Mutating a minibinder against a Thauera DUF6455 protein

The target is a DUF6455 domain-containing protein from Thauera.

Target sequence: MNIIKNWAERTQRRMTMMQRMIQRLDVDSSKIICDDNGVTFRAMIGRCRGCEQPEVCSAWLDGKRPESSPLAFCPNAAAFEPYRSH

Starting binder sequence: SQEEQEKILEKFLNKNESYFLFMYKLAMKSGFSPKAFKKKKKEVRKKLKKMGFSDKFVEKNTASPGKAALLILFAKDIDN

The predicted pose of the binder on its target:
């Protein structure tokens, strides 16, 4: 059984997607990392790892769903809002 | 094997260290508490040894704040 390999591959994919979402939504990562001594940031990674809609997220990040909002599919979208500019 | 598992995890740590080190540096400039991080690092060192990771692996990969942060995430997720 390759528990570590499966964990590493899934986590790598989801962290890359979350980084793209953070950039796309203009989220201030420094504010996130400082909240609750990093617990908020780790919780966001966990939510992304548990997300059942990675294909929807990937398509949106690739510009293939221009009229949809991340609030419709991303488990972190609402959590990001306090850290976005504007 | 144990050695193979360590190699797989270490590859992930090396690939992602730069991002987490950057985030750690930003947090330190913003007043992040290194005491809380140091405590979590000690806890994860003990847990990794309990899981069967070699002392060499644990010491090498928890010396970097970026790799240590990733190992804290790993240990929490495996506990599920």
């Amino acid at each position: 059984m390759n528990i570590i390999k499966n964990w590493a591959e899934r986590t790598q994919r989801r962290m890359t997607m979350m980084q793209r979402m953070i950039q796309r939504l203009d989220v201030d990562s420094s504010k996130i990392i400082c909240d609750d001594n990093g617990v908020t940031f780790r919780a966001m990674i966990g939510r992304c790892r548990g997300c059942e809609q990675p294909e929807v997220c990937s398509a949106w990040l690739d510009g293939k769903r221009p009229e949809s909002s991340p609030l419709a599919f991303c488990p972190n979208a609402a959590a990001f809002e306090p850290y976005r500019s504007h | 094997s144990q050695e193979e598992q360590e190699k797989i995890l270490e590859k992930f740590l090396n690939k992602n260290e730069s991002y987490f080190l950057f985030m750690y540096k930003l947090a330190m400039k913003s007043g992040f508490s290194p005491k809380a991080f140091k405590k979590k690092k000690k806890e994860v060192r003990k847990k990794l040894k309990k899981m069967g990771f070699s002392d060499k692996f644990v010491e090498k990969n928890t010396a970097s704040p970026g790799k240590a942060a990733l190992l804290i995430l790993f240990a929490k997720d495996i506990d599920n």

Every structure and binding effect described here is a computed prediction, and none has been measured.

The starting binder is the first reference, the design a mutant must beat. Its Tyr19, in helix 1, rests against target Gln19 and Phe41. Would you expect Y19S to loosen this binder's hold on the target?

Result: Yes, the predicted hold is far looser, and the reference stands. The mutant has no dependable bound structure. Serine is probably too small to cover the surface that the aromatic ring buries.

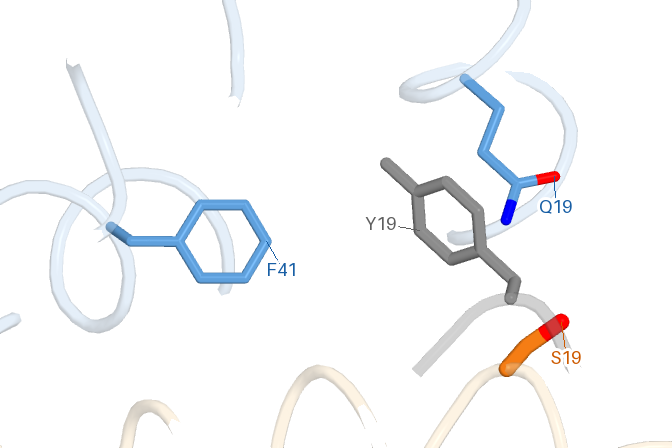
Y19S beside target Gln19 and Phe41, with the old side chain gray, the new one orange and the target's residues blue. Only one of the repeated predictions is pictured each time, with dashes for its possible hydrogen bonds; the discussion ignores those that don't recur across predictions.

Binder Leu9, also in helix 1, touches target Ile4. Suppose L9E is introduced. What happens to binding?

Result: It is predicted to weaken sharply, with no clear docking position, so the mutation is dropped. The likely cost is trading a well-fitted hydrocarbon for a charge against a nonpolar partner.

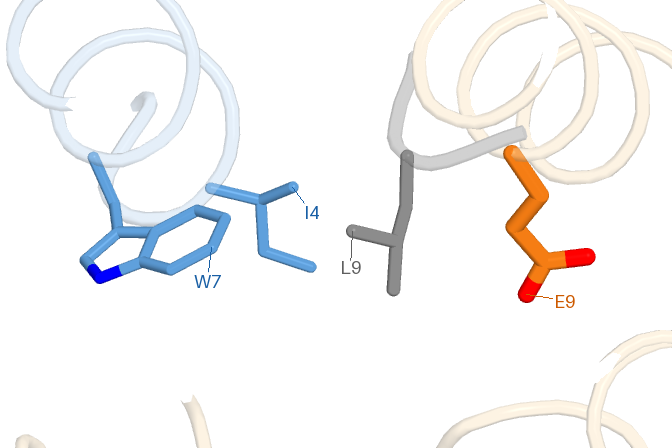
L9E overlaid on the reference pose, with target Ile4 and Trp7.

Next door in helix 1, binder Ile8 contacts target Ile4 and Lys5. Would I8E count as an affinity-maturing change?

Result: Yes, predicted affinity improves, and this mutant becomes the reference. Glu8 keeps the contact with target Lys5 but gives up Ile4, while binder Leu73 parts from target Trp7. An acid plausibly suits the positively charged lysine better than isoleucine does, although no salt bridge appears. The same substitution can thus have opposite effects at adjacent positions, which point in different directions around a helix.

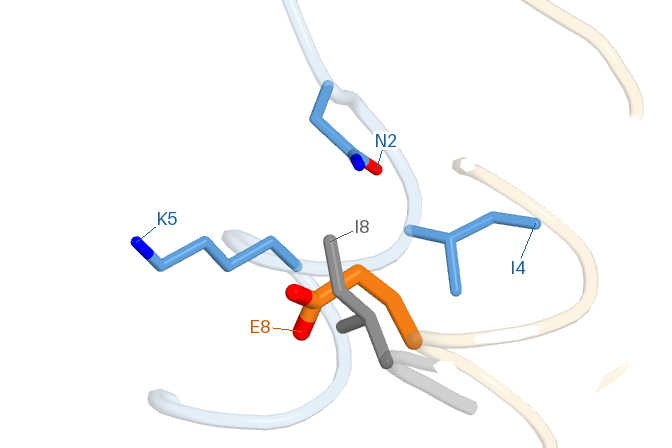
I8E with target Asn2, Ile4 and Lys5.

Binder Lys76, in helix 4, has no consistent partner on the target. Would you expect K76E to loosen the hold?

Result: No, the modelled hold tightens, and K76E joins I8E in the reference. Glu76 lies against target Arg42 and forms a salt bridge with it. The gain probably comes from giving an idle position a charge that complements the arginine.

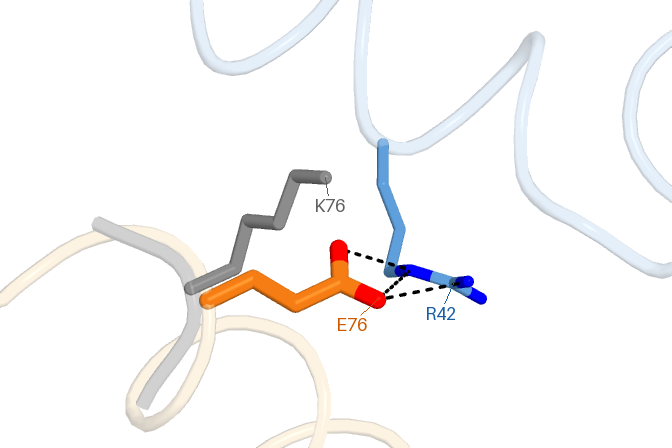
K76E with target Arg42.

Binder Phe32 sits in a loop and meets target Cys34 and Asn37. If F32L is introduced, how does binding respond?

Result: It is expected to weaken greatly, and the reference is kept. The complex becomes uncertain. Leucine is still hydrophobic, so the size or flat shape of the ring may be what matters.

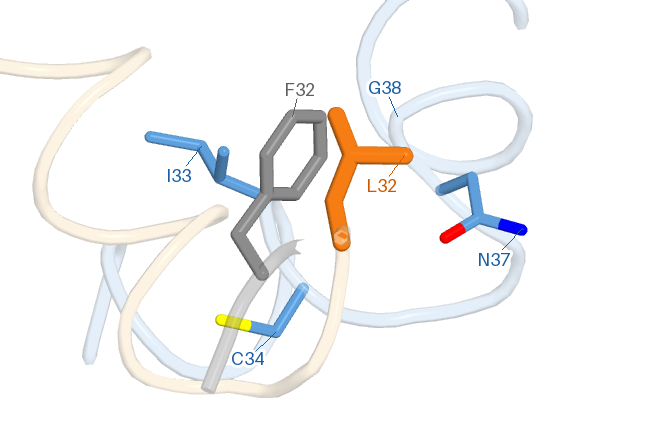
F32L overlaid on the reference pose, with target Ile33, Cys34, Asn37 and Gly38.

Binder Ser30, in helix 1, only grazes the target's Ser30 and Cys34. Would S30W mature affinity?

Result: No, computed affinity erodes badly, and the mutant is set aside without a reliable placement. A light contact need not mean spare room, and the bulky indole probably crowds the target.

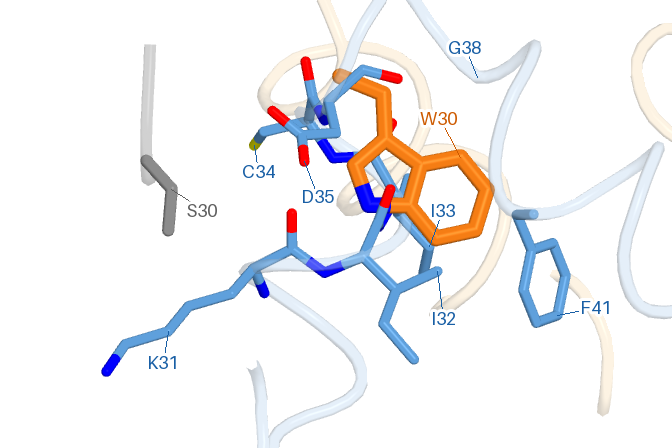
S30W overlaid on the reference pose, with target Lys31, Ile32, Ile33, Cys34, Asp35, Gly38 and Phe41.

From helix 1, binder Phe12 nestles among target Trp7, Ala8, Thr11, Gln12 and Met15. Would you expect F12V to loosen the binder's grip?

Result: Yes, the predicted grip is much weaker, so Phe12 stays. No convincing complex emerges. The ring spans successive turns of a target helix, and a short, branched valine likely leaves much of that space empty.

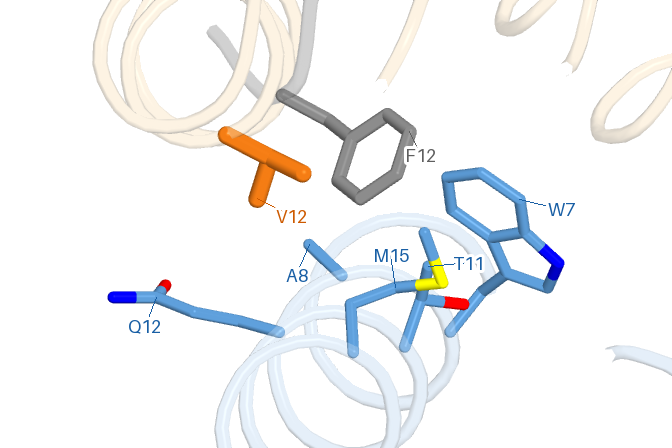
F12V with target Trp7, Ala8, Thr11, Gln12 and Met15.

Binder Gln5, early in helix 1, leans on target Ile4. Suppose the binder carries Q5Y. What becomes of its binding?

Result: It is predicted to weaken greatly, and the reference stands. Tyr5 reaches target Met1 and Ile3 as well as Ile4, but binder Ile78 loses touch with target Trp7. The ring may shift the target's N-terminal segment at the expense of packing elsewhere, though the contacts alone do not explain so large a drop.

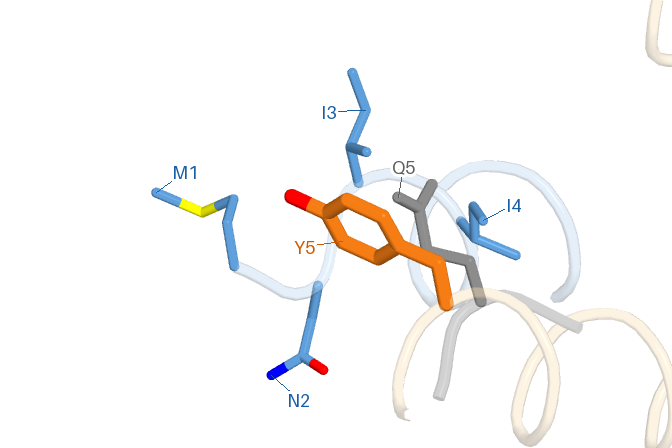
Q5Y with target Met1, Asn2, Ile3 and Ile4.

In helix 4, binder Ile72 lies along target Arg42. Would I72Y be an affinity-maturing mutation?

Result: No, predicted affinity falls steeply, leaving the binding position in doubt, and Ile72 is retained. Aromatic rings can stack favorably on arginine, but here tyrosine may be too large or badly angled to do so.

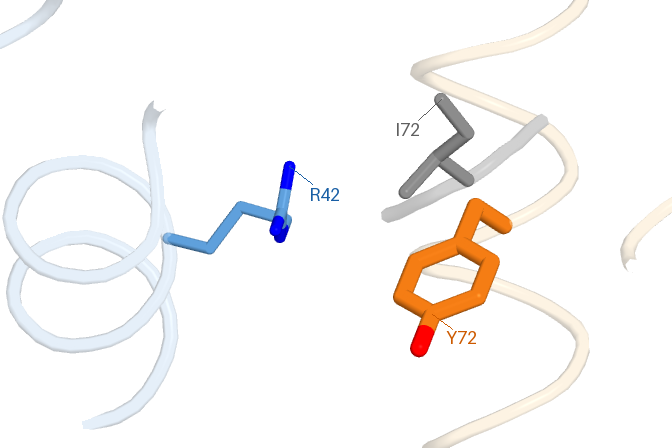
I72Y with target Arg42.

In helix 1, binder Leu9 contacts target Ile4, while binder Asn16 hydrogen-bonds to target Gln12 and touches Met15. Would you expect L9W/N16S to loosen the hold?

Result: Yes, the computed hold loosens drastically, with no trustworthy complex, and neither mutation is kept. Tryptophan may overfill its site, and serine may be too short for the hydrogen bond. The pair cannot show how the blame divides.

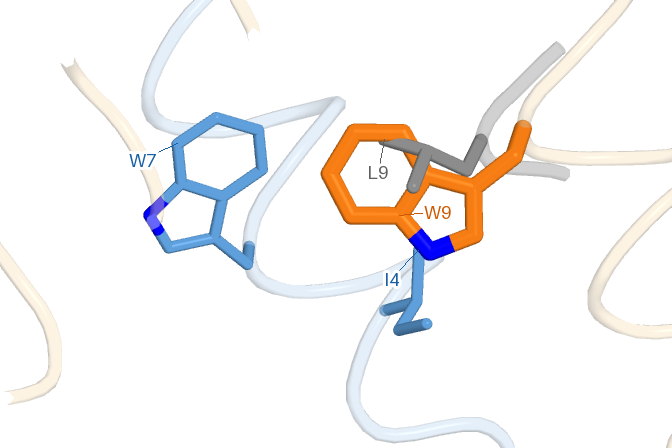
L9W from the double mutant, overlaid on the reference pose, with target Ile4 and Trp7.

Binder Ala27, in helix 1, sits against target Ile33. Suppose A27N is made. What happens to binding?

Result: Predicted binding becomes far weaker, so alanine remains. The mutant cannot be placed with any certainty. A larger, polar amide probably fits poorly where a methyl group meets a hydrophobic side chain.

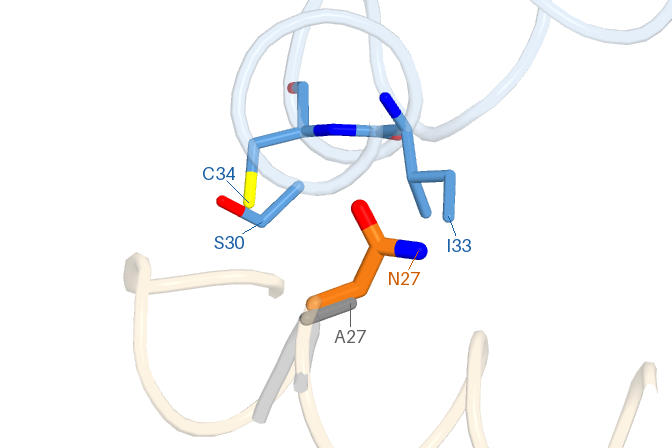
A27N overlaid on the reference pose, with target Ser30, Ile33 and Cys34.

Binder Phe74, in helix 4, presses against target Ile4 and Trp7. Would F74L be considered affinity-maturing?

Result: No, modelled affinity erodes severely, and the reference is unchanged. The bound arrangement is unresolved, but leucine plausibly lacks the reach and aromatic surface that suit the target's tryptophan.

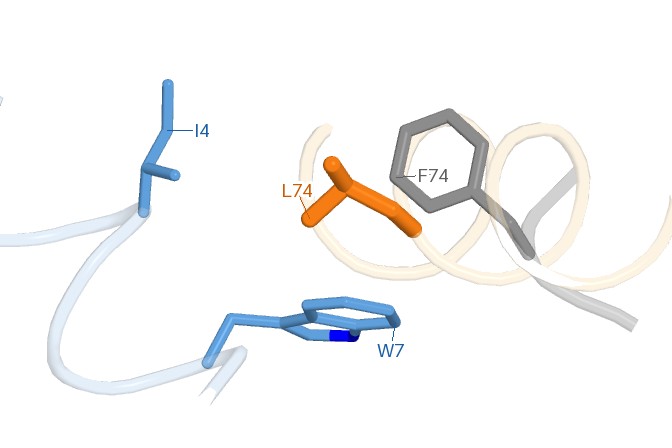
F74L with target Ile4 and Trp7.

In helix 2, binder Ala36 touches target Asn37. Would you expect A36E to slacken the hold?

Result: Yes, the predicted hold slackens a great deal, and the mutation is discarded. With no dependable complex to inspect, one possible reason is that this close approach leaves no room for a long, charged side chain.

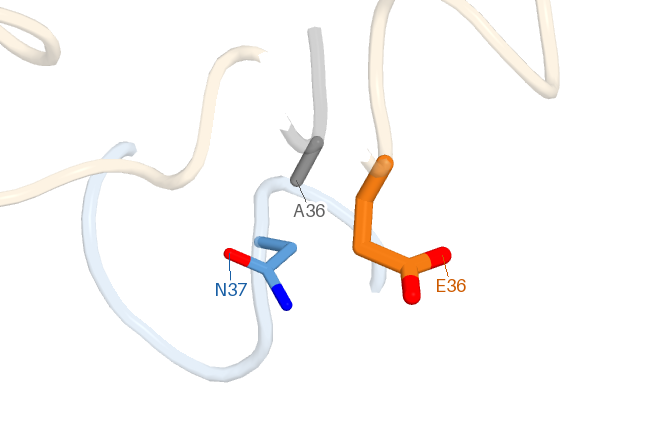
A36E with target Asn37.

Binder Met23, in helix 1, contacts target Ser29, Ile33 and Phe41, and binder Leu73, in helix 4, contacts target Arg42 and Ile45. If M23T/L73W is introduced, how does binding change?

Result: It is expected to weaken sharply, with no settled docking position, and both mutations are dropped. Threonine brings a hydroxyl to a largely nonpolar patch, and tryptophan adds considerable bulk. Either or both could be responsible.

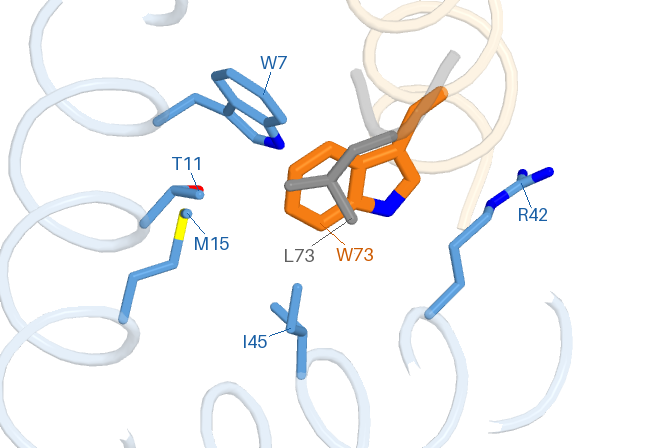
L73W from the double mutant, with target Trp7, Thr11, Met15, Arg42 and Ile45.

The reference still has Leu9 in helix 1, against target Ile4. Would L9Y mature its affinity?

Result: No, predicted affinity is far lower, the complex is ill defined, and Leu9 stays. Glutamate and tyrosine each fare badly here, as does tryptophan within a pair, suggesting that the site suits a medium-sized aliphatic side chain.

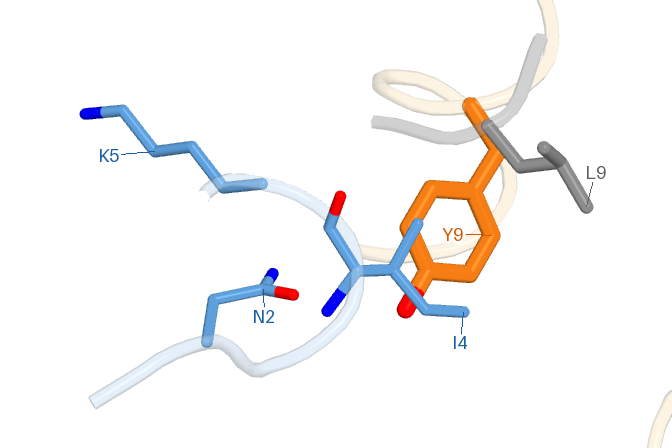
L9Y overlaid on the reference pose, with target Asn2, Ile4 and Lys5.

Binder Ala27 still faces target Ile33 from helix 1. Would you expect A27R to loosen the hold?

Result: Yes, the modelled hold is much looser, with no credible bound structure, and the reference stands. Arginine and asparagine are both larger and more polar than alanine, so either property could explain the two losses at this position.

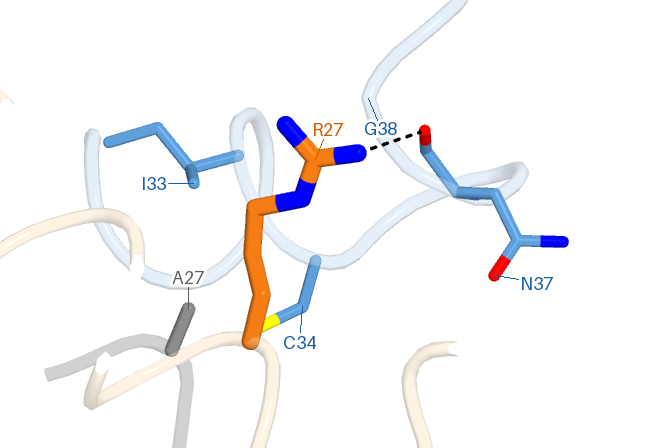
A27R with target Ile33, Cys34, Asn37 and Gly38.

Binder Lys40, in helix 2, lies close to target Arg42, which is also positively charged. Suppose K40E is introduced. What happens to binding?

Result: It is predicted to weaken greatly, so Lys40 is kept. Glu40 does form a salt bridge with target Arg42, but binder Glu76 loses its packing against that arginine, and binder Ala27 separates from target Ile33. The two glutamates may compete for one partner, although that is only a tentative explanation for a loss this large.

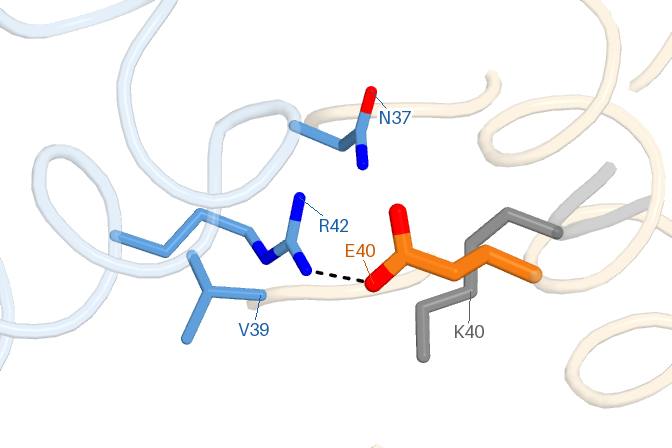
K40E with target Asn37, Val39 and Arg42.

Binder Phe20, in helix 1, lies against target Met15 and Phe41. Would F20E count as affinity-maturing?

Result: No, computed affinity drops steeply, no clear binding mode remains, and the mutant is rejected. The likely reason is that it removes aromatic packing and pushes a charge into a hydrophobic patch.

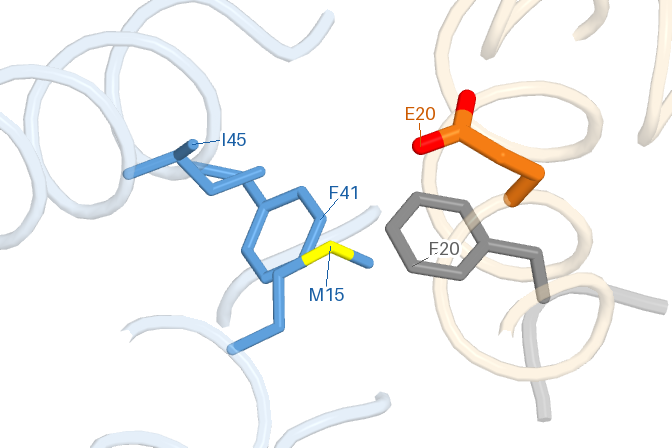
F20E with target Met15, Phe41 and Ile45.

Binder Met23, in helix 1, touches target Ser29, Ile33 and Phe41. Binder Asp77, in helix 4, rests on target Trp7, hydrogen-bonds to it and forms a salt bridge with target Arg49. Would you expect M23V/D77I to loosen the hold?

Result: No, the predicted hold tightens, and both mutations enter the reference. Val23 keeps target Ile33 and Phe41 but not Ser29. Ile77 still rests on target Trp7, without the hydrogen bond or salt bridge. Elsewhere, binder Glu4 gains a backbone hydrogen bond to target Asn2, and binder Glu8 and Leu26 pick up target Ile4 and Ile33, respectively. Binder Asn16 loses target Met15, and binder Ala27 loses target Ile33.

Nonpolar packing on the tryptophan may be worth more than polar bonds that require an aspartate to shed water. Valine resembles the threonine tried earlier, with a methyl replacing the hydroxyl, and may suit its hydrophobic neighbors better. Neither mutation is tested alone, however, so the credit belongs to the pair.

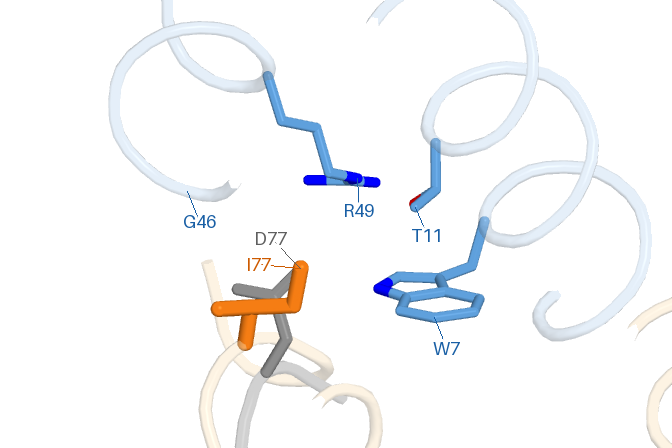
D77I from the double mutant, with target Trp7, Thr11, Gly46 and Arg49.

The best design overall is I8E/M23V/K76E/D77I. It is predicted to bind far better than the starting binder, and its interface is modelled with confidence.

Final binder sequence: SQEEQEKELEKFLNKNESYFLFVYKLAMKSGFSPKAFKKKKKEVRKKLKKMGFSDKFVEKNTASPGKAALLILFAEIIDN

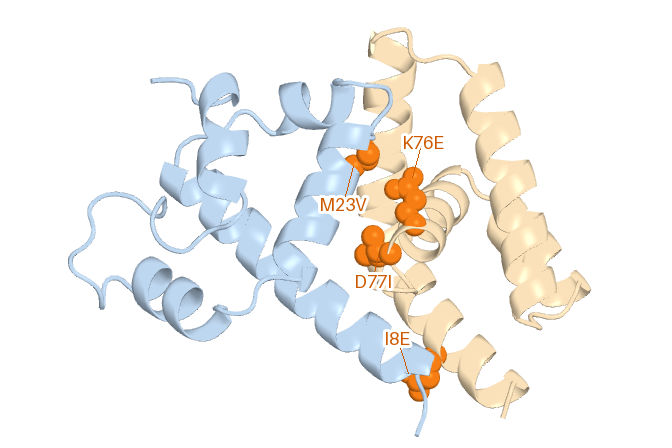
The whole final complex, with the target pale blue, the binder pale orange and the side chains that differ from the start as orange spheres.

For this target, the predictions favor a mostly hydrophobic face built from binder helices 1 and 4. They favor aromatic rings at binder Phe12, along the target helix from Trp7 to Met15, at binder Tyr19 and Phe20, around target Phe41, and at binder Phe74, against target Ile4 and Trp7. In the binder's loop, Phe32 is likewise preferred to leucine beside target Asn37. Aliphatic side chains suit binder Leu9, against target Ile4, and binder Ile72, against target Arg42. Binder Val23 and Ile77 are favored together, the first meeting target Ile33 and Phe41 and the second target Trp7. Glutamate is favored at binder position 8, beside target Lys5, and at position 76, paired with target Arg42.

The predictions disfavor shrinking the interface aromatics, putting large rings at binder positions 5, 9, 30 or 72, and placing larger polar residues at the binder's Ala27 or Ala36. They also disfavor acids at the binder's hydrophobic positions 9 and 20, and a second acid for target Arg42 at binder position 40. An added contact or salt bridge does not guarantee better predicted binding, particularly when existing packing is lost along with it.